Student: The target is an endonuclease domain-containing protein from Qipengyuania: MITGPRDTVKRARQLRSEMSVPERILWRHLRGRPRGLKFRRQHPAGAYIIDFYCARLRLAIEVDGWAHDSAETIKRDQAKSAFLRSQGIATTRIPAAAVMDDIEATITRLLDICDARASDLPEQ
The starting minibinder is: QEEGEEFDPAEAWRAFNRYLEELARRGFDEDEYEGEDGLQLILFEEFLRRNPRLRRLYDREMRRMRRR

In silico complex, binder last:
Amino acid sequence: MITGPRDTVKRARQLRSEMSVPERILWRHLRGRPRGLKFRRQHPAGAYIIDFYCARLRLAIEVDGWAHDSAETIKRDQAKSAFLRSQGIATTRIPAAAVMDDIEATITRLLDICDARASDLPEQ
Amino acid sequence: QEEGEEFDPAEAWRAFNRYLEELARRGFDEDEYEGEDGLQLILFEEFLRRNPRLRRLYDREMRRMRRR
């Protein structure tokens, strides 16, 4: 058994990055393995962090927060998406308002996207 | 002297995902840490600790990005 995961968990409580309210709401639903799908939150990808990542579907889910017309934010988001696409990772963006307004409809739509993605991927 | 070596995000991405697959094959159960914020960042830190070359390059890249 690798003893590092338990020690690593202790260290990471010191390094933890907080999720926004919409991300926490979405995670509550994604952590339950909907459709049997495993989602990982705050998944490192190169120099970026993916909000939620499903390896089986090669799918990144990004929650859009409130934007204050920042060109730098737009450029960074575009660069992140381009990097993920170069690695065969599809990105789905979900407005924070959609999560806050109607989480059930948001989850339904997201899982429909997941189903479509699954049928488009080659078998492993 | 490896001053010309740069952080390769694609290499790091693939290596980290292989590391996670290896942990799973050896019995690591991420569900035991259900609810732990930042588990993936924790595992990435451990991955980098096991890969000193990538650790150096990643740290340099993060410093470079912060200076902007």
């Amino acid at each position: 058994m690798i003893t590092g995961p338990r020690d690593t968990v202790k260290r990471a409580r010191q390094l933890r990055s907080e999720m926004s309210v919409p991300e926490r709401i979405l995670w509550r639903h994604l952590r339950g393995r909907p459709r049997g799908l495993k989602f990982r939150r705050q998944h490192p990808a190169g120099a970026y962090i993916i909000d939620f990542y499903c390896a089986r579907l090669r799918l990144a889910i990004e929650v859009d927060g409130w934007a204050h017309d920042s060109a730098e934010t737009i450029k960074r988001d575009q660069a992140k998406s381009a990097f993920l696409r170069s690695q065969g990772i599809a990105t789905t963006r979900i407005p924070a308002a959609a999560v806050m307004d109607d989480i059930e409809a948001t989850i339904t739509r997201l899982l429909d996207i997941c189903d479509a993605r699954a049928s488009d991927l080659p078998e492993q | 002297q490896e001053e010309g070596e740069e952080f390769d995000p694609a290499e790091a991405w693939r290596a980290f995902n292989r590391y996670l697959e290896e942990l799973a094959r050896r019995g690591f159960d991420e569900d035991e840490y259900e609810g732990e914020d930042g588990l993936q960042l924790i595992l990435f830190e451990e991955f980098l600790r096991r890969n000193p070359r990538l650790r150096r390059l990643y740290d340099r890249e993060m410093r470079r990005m912060r200076r902007r």
All structures and outcomes here are computed predictions, not measurements.

Assume we change phenylalanine 7 to glutamate and leucine 23 to alanine in the binder. Phe7 rests on target Gly46; Leu23 has no lasting contact. Is binding predicted to drop?

Tutor: Yes, sharply, and no reliable complex emerges. Replacing a contacting ring with a charge may hurt, but either edit could be responsible. The starting design remains the parent, which only a better variant replaces.

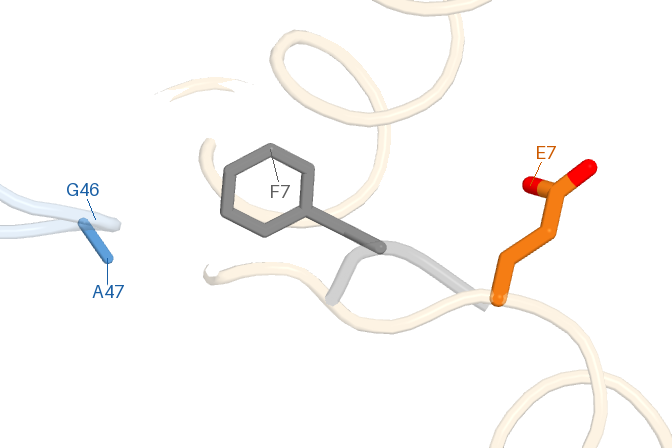
Phenylalanine 7 (gray) to glutamate (orange), overlaid on the parent's pose, with target Gly46 and Ala47 (blue). Dashes in these pictures mark polar contacts in a single prediction; a bond that most other predictions lack is treated as absent in the text.

Student: Does alanine 15 to glycine, at a helix position without steady target contact, leave affinity intact?

Tutor: Predicted affinity actually increases, making this the parent. Binder Tyr33 gains contact with target Met1, but Gly15 itself touches nothing steadily, so the cause is unclear.

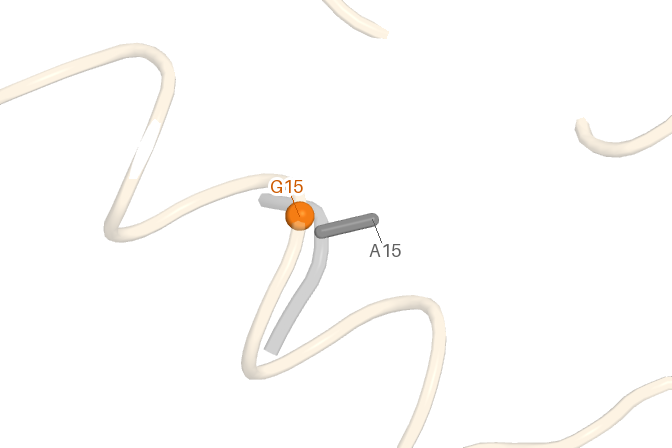
Alanine 15 to glycine, with no target residue close enough to draw.

Student: Binder Arg55 lies near the similarly charged target Arg11. Would arginine 55 to leucine change binding?

Tutor: Yes, it's predicted to weaken. Leucine finds no partner, and binder contacts with target Met1 and Ile2 disappear, perhaps outweighing any relief from repulsion.

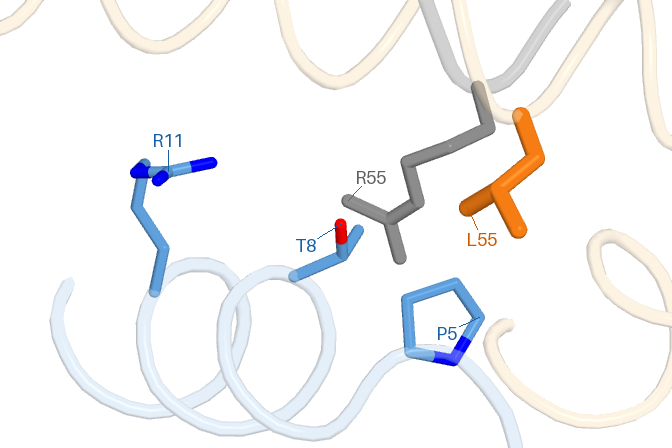
Arginine 55 to leucine, with target Pro5, Thr8 and Arg11.

Student: Take phenylalanine 16 to tyrosine, glutamate 30 to valine and leucine 41 to phenylalanine. On the target, Phe16 touches His43 and Pro44, Glu30 pairs with Lys38 and Arg40, and Leu41 meets Arg16 and Pro44. Do these undermine the parent?

Tutor: No, predicted binding keeps pace. Tyr16 retains its partners, Val30 loses the salt bridges, and Phe41 reaches target Ala12, Leu15 and Ile49. Gains and losses may cancel.

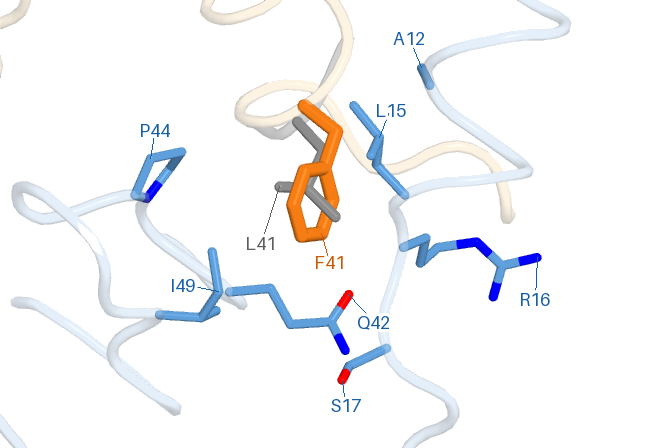
Leucine 41 to phenylalanine, with target Leu15, Arg16 and Ile49.

Student: Assume phenylalanine 7 to leucine, beside target Gly46 and Ala47, and arginine 55 to histidine, near target Arg11. Is binding predicted to drop?

Tutor: Yes. Neither replacement holds a contact. Leucine may lack the ring's reach, though losing Arg55 alone also hurts.

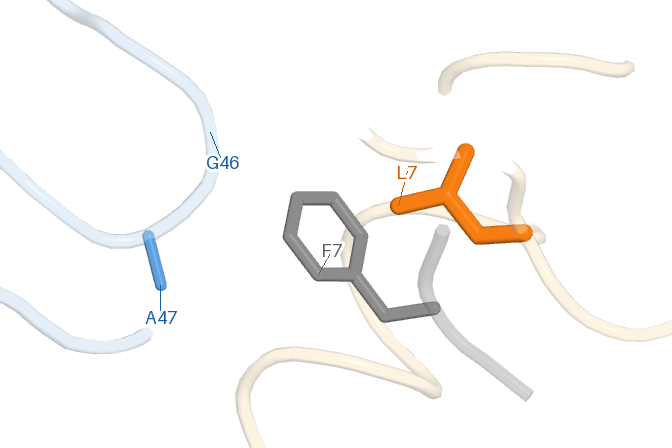
Phenylalanine 7 to leucine, with target Gly46 and Ala47.

Student: Binder Asp31 pairs with target Arg33 and Lys38; binder Gln40 touches target Arg40 and His43. Do aspartate 31 to glutamate and glutamine 40 to arginine leave affinity intact?

Tutor: No, predicted affinity falls steeply. Glu31 keeps only the Arg33 bridge. The new arginine still hydrogen-bonds to His43, but target Arg40 probably repels it.

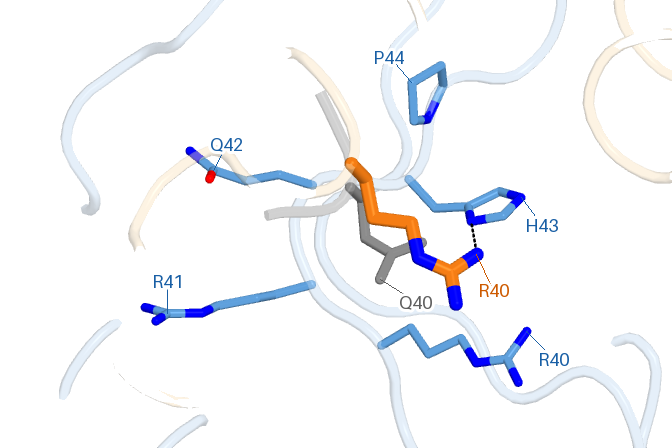
Glutamine 40 to arginine, with target Arg40 and His43.

Student: Would phenylalanine 7 to glutamate with phenylalanine 44 to leucine alter binding? The first ring covers target Gly46 and Ala47, the second Pro44.

Tutor: Yes, predicted binding is far weaker, with no dependable placement. Both rings may supply important packing, though neither edit is isolated.

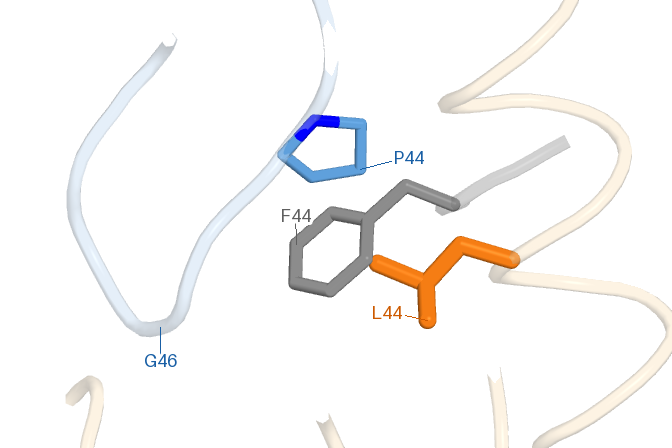
Phenylalanine 44 to leucine, with target Pro44 and Gly46.

Student: Trp13, in the binder's first helix, nestles among target residues including His43, Ala45, Tyr53, Phe83 and Ile89. Does tryptophan 13 to glutamate undermine binding?

Tutor: Yes, severely, in the prediction. Glu13 touches only Ala45. A smaller, charged side chain probably cannot cover this largely hydrophobic patch.

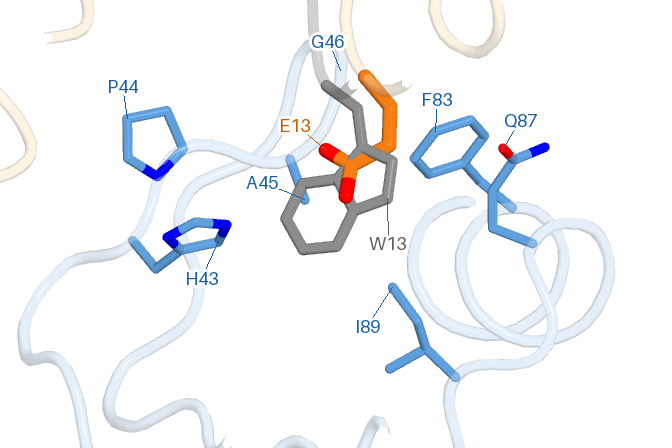
Tryptophan 13 to glutamate, with target Ala45, Phe83 and Ile89.

Student: Assume aspartate 37 to glutamate and glutamine 40 to serine. Asp37 pairs with target Arg41; Gln40 meets target Arg40 and His43. Is binding predicted to drop?

Tutor: No, it's predicted to rise, and both edits carry forward. Glu37 bridges to target Arg13, while Ser40 keeps the His43 hydrogen bond without touching target Arg40. Longer reach or reduced crowding could explain it.

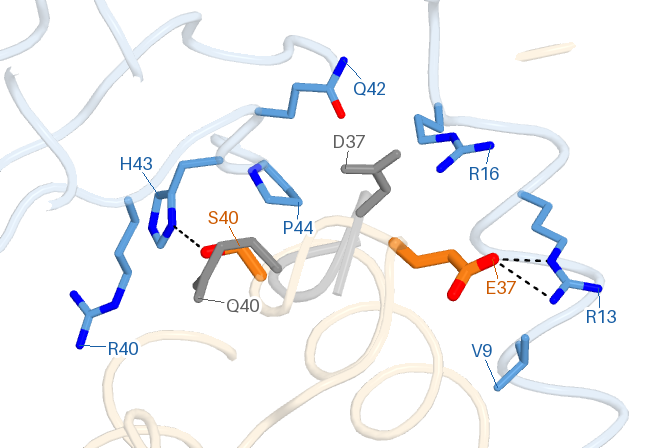
Glutamine 40 to serine and aspartate 37 to glutamate, with target Arg13 and His43.

Student: Do glutamate 36 to glutamine, arginine 49 to valine and arginine 55 to aspartate preserve affinity? Glu36's backbone bonds to target Arg16 and Arg41, Arg49 grazes target Thr8, and Arg55 touches target Arg11.

Tutor: No, predicted affinity plunges, although Asp55 pairs with Arg11. Gln36 and Val49 make only faint contact, and binder Glu37 loses target Arg13, suggesting a disturbed loop.

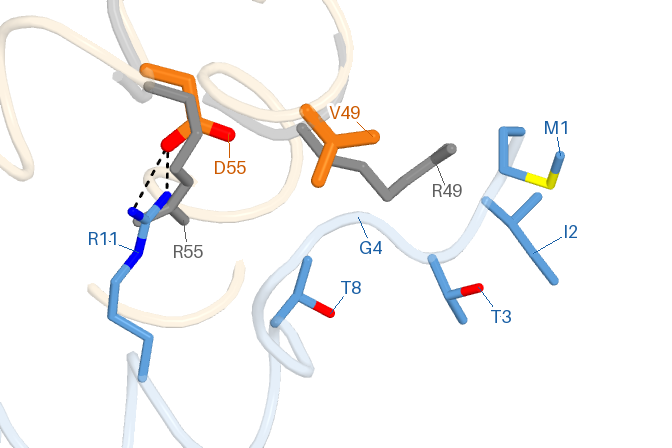
Arginine 49 to valine and arginine 55 to aspartate, with target Thr8 and Arg11.

Student: Would alanine 10 to valine, phenylalanine 44 to valine and glutamate 45 to tryptophan change binding? On the target, Ala10 skims Phe83 and Gln87, Phe44 covers Pro44, and Glu45 meets Arg11, Ala12 and Leu15.

Tutor: Yes, it's predicted to be much weaker, with no trustworthy arrangement. Lost ring packing or added bulk may be responsible.

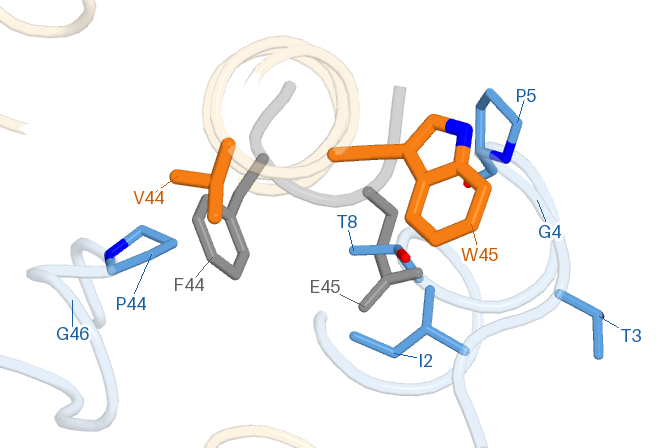
Glutamate 45 to tryptophan and phenylalanine 44 to valine, with target Thr8 and Pro44.

Student: Do alanine 10 to serine, glutamate 30 to aspartate and leucine 39 to tyrosine undermine the parent? Ala10 grazes target Gln87, Glu30 bridges target Lys38 and Arg40, and Leu39 lacks a partner.

Tutor: No, modelled binding keeps pace. Ser10 hydrogen-bonds to Gln87, Asp30 keeps both bridges, and Tyr39 bonds to the target backbone at Ala12 and Arg16. Extra contacts need not bring a gain.

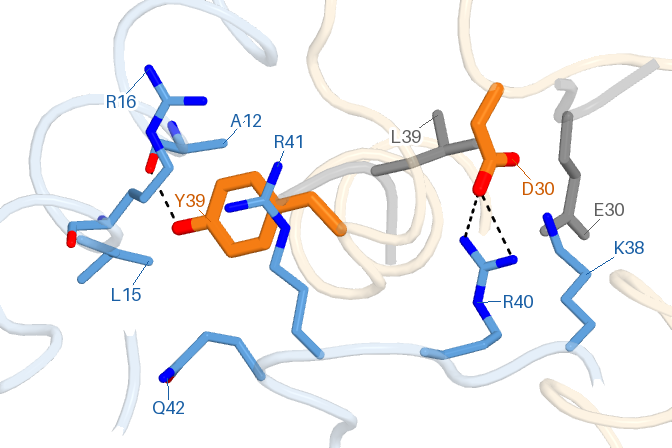
Leucine 39 to tyrosine and glutamate 30 to aspartate, with target Ala12, Arg16 and Lys38.

Student: Assume aspartate 31 to serine, where the acid pairs with target Arg33 and Lys38. Is binding predicted to drop?

Tutor: No, it's predicted to stay level. Both bridges vanish, so they seem dispensable, perhaps because water competes for these charges.

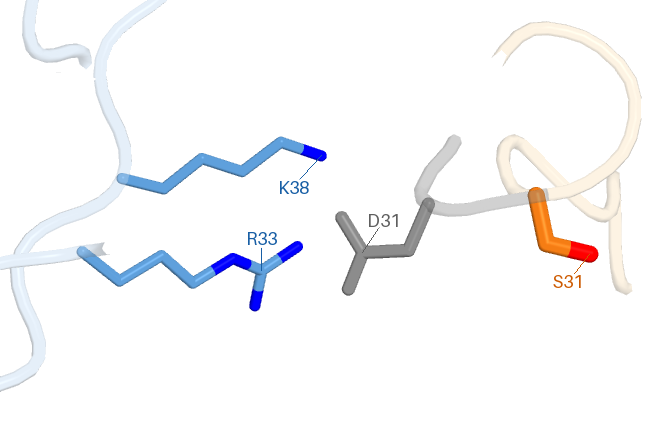
Aspartate 31 to serine, with target Arg33 and Lys38.

Student: Do tryptophan 13 to tyrosine and glycine 38 to aspartate leave affinity intact? Trp13 occupies the patch around target Tyr53; Gly38 brushes target Arg41.

Tutor: No, predicted affinity drops greatly. Tyr13 hydrogen-bonds to Tyr53 but loses target His43. Asp38 pairs with target Arg16 as binder Glu37 leaves target Arg13. The smaller ring or the rearranged loop could be costly.

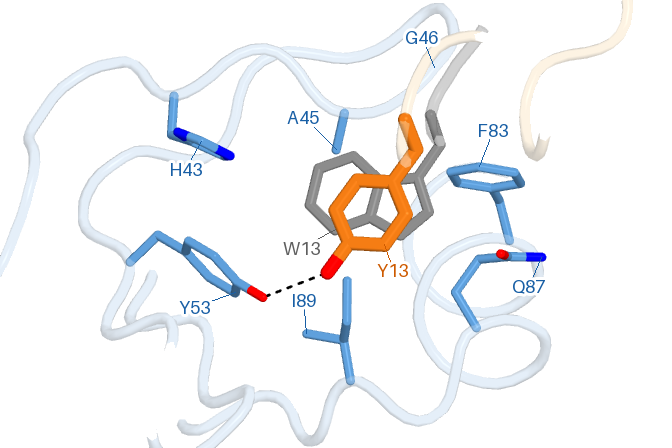
Tryptophan 13 to tyrosine, with target His43 and Tyr53.

Student: Would glycine 38 to asparagine, leucine 41 to isoleucine and glutamate 46 to aspartate alter binding? On the target, Gly38 brushes Arg41, Leu41 touches Leu15, Arg16, Gln42 and Pro44, and Glu46 hydrogen-bonds to Thr8.

Tutor: Yes, it's predicted to strengthen, and this becomes the parent. Asn38 bonds to target Ser17's backbone, Ile41 retains Gln42 and Pro44, and Asp46 both bonds to and rests against Thr8. The polar contacts may fit better, but no edit earns sole credit.

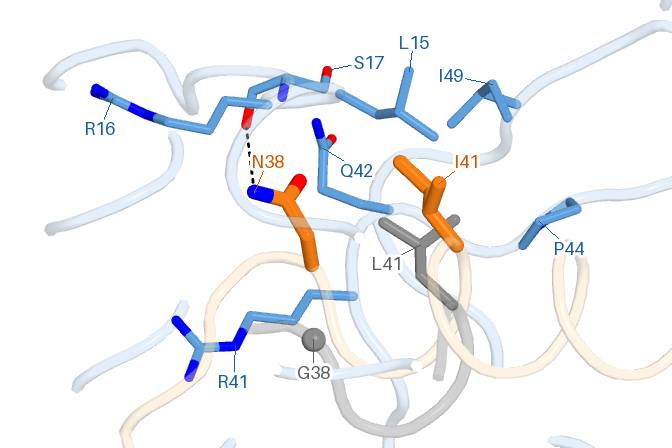
Leucine 41 to isoleucine and glycine 38 to asparagine, with target Ser17, Gln42 and Pro44.

Student: Do aspartate 31 to threonine and glutamate 45 to isoleucine undermine this parent? Asp31 pairs with target Arg33; Glu45 skims target Leu15.

Tutor: Yes, predicted binding weakens. Thr31 loses its partner, while Ile45 lies along the target helix from Thr8 to Leu15. Binder Glu34 and Glu37 lose contacts, possibly outweighing that packing.

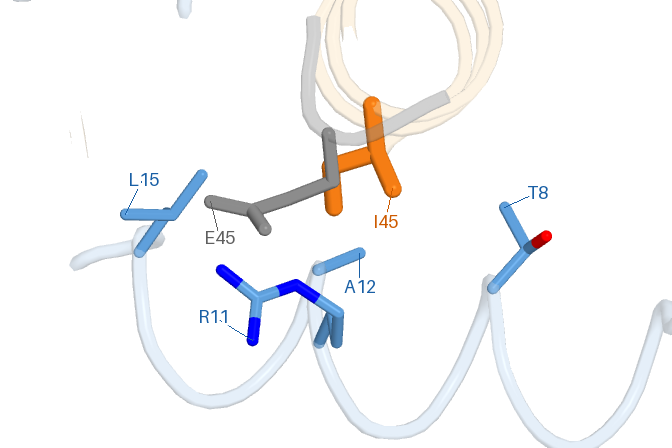
Glutamate 45 to isoleucine, with target Thr8, Arg11, Ala12 and Leu15.

Student: Assume glycine 35 to glutamate, in the loop grazing target Arg41. Is binding predicted to drop?

Tutor: No, it's expected to hold level. Glu35 also just grazes Arg41, so its charge probably adds little.

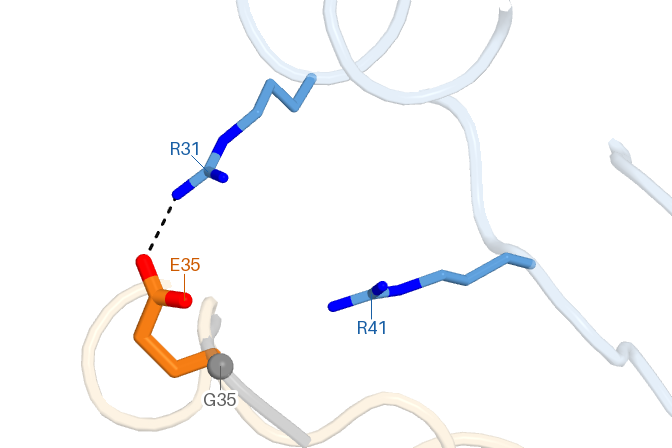
Glycine 35 to glutamate, with target Arg31 and Arg41.

Student: Do aspartate 31 to alanine, phenylalanine 44 to tyrosine and arginine 50 to methionine preserve affinity? On the target, Asp31 pairs with Arg33, Phe44 covers Pro44, and Arg50 skims Thr3 through Pro5.

Tutor: No, predicted affinity drops. Ala31 and Met50 lose contact, while Tyr44 keeps Pro44 and bonds to target Gly46's backbone. Its hydroxyl might displace binder Pro9 from Gly46, but the edits aren't separated.

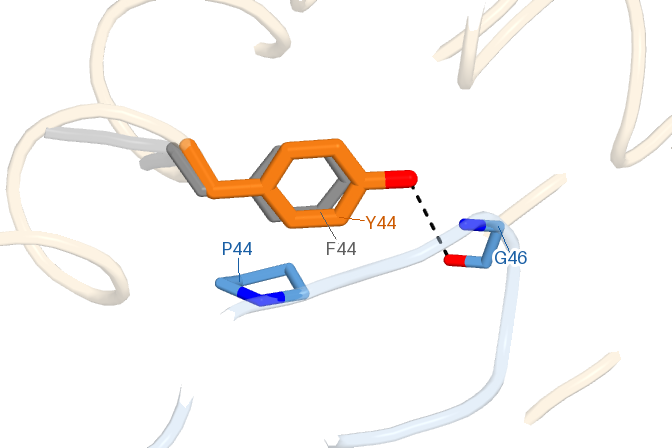
Phenylalanine 44 to tyrosine, with target Pro44 and Gly46.

Student: Which design is best overall?

Tutor: The one carrying Gly15, Glu37, Asn38, Ser40, Ile41 and Asp46, predicted to bind far better than the start: QEEGEEFDPAEAWRGFNRYLEELARRGFDEDEYEGEENLSIILFEDFLRRNPRLRRLYDREMRRMRRR

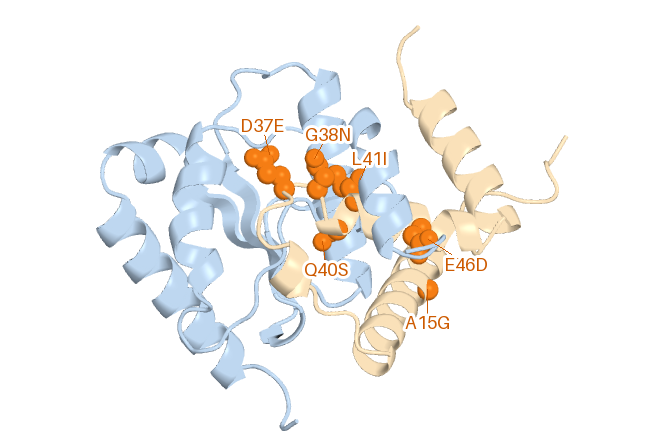
The final complex, with the target pale blue, the binder pale orange and changed side chains as orange spheres.

Student: What does this target want from a binder?

Tutor: The predictions favor aromatic packing around target His43 through Ala47: above all tryptophan at binder position 13, with phenylalanines at 7, 16 and 44. Binder Ile41 and Ile42 add nonpolar contact. They also favor acids at binder positions 30, 34 and 37 facing the target's basic residues, though Asp31 appears optional, and compact hydrogen-bonding side chains at 38, 40 and 46 for target Ser17, His43 and Thr8. They argue against shrinking or charging the rings, replacing binder Arg55 and, probably, putting a positive charge beside target Arg40.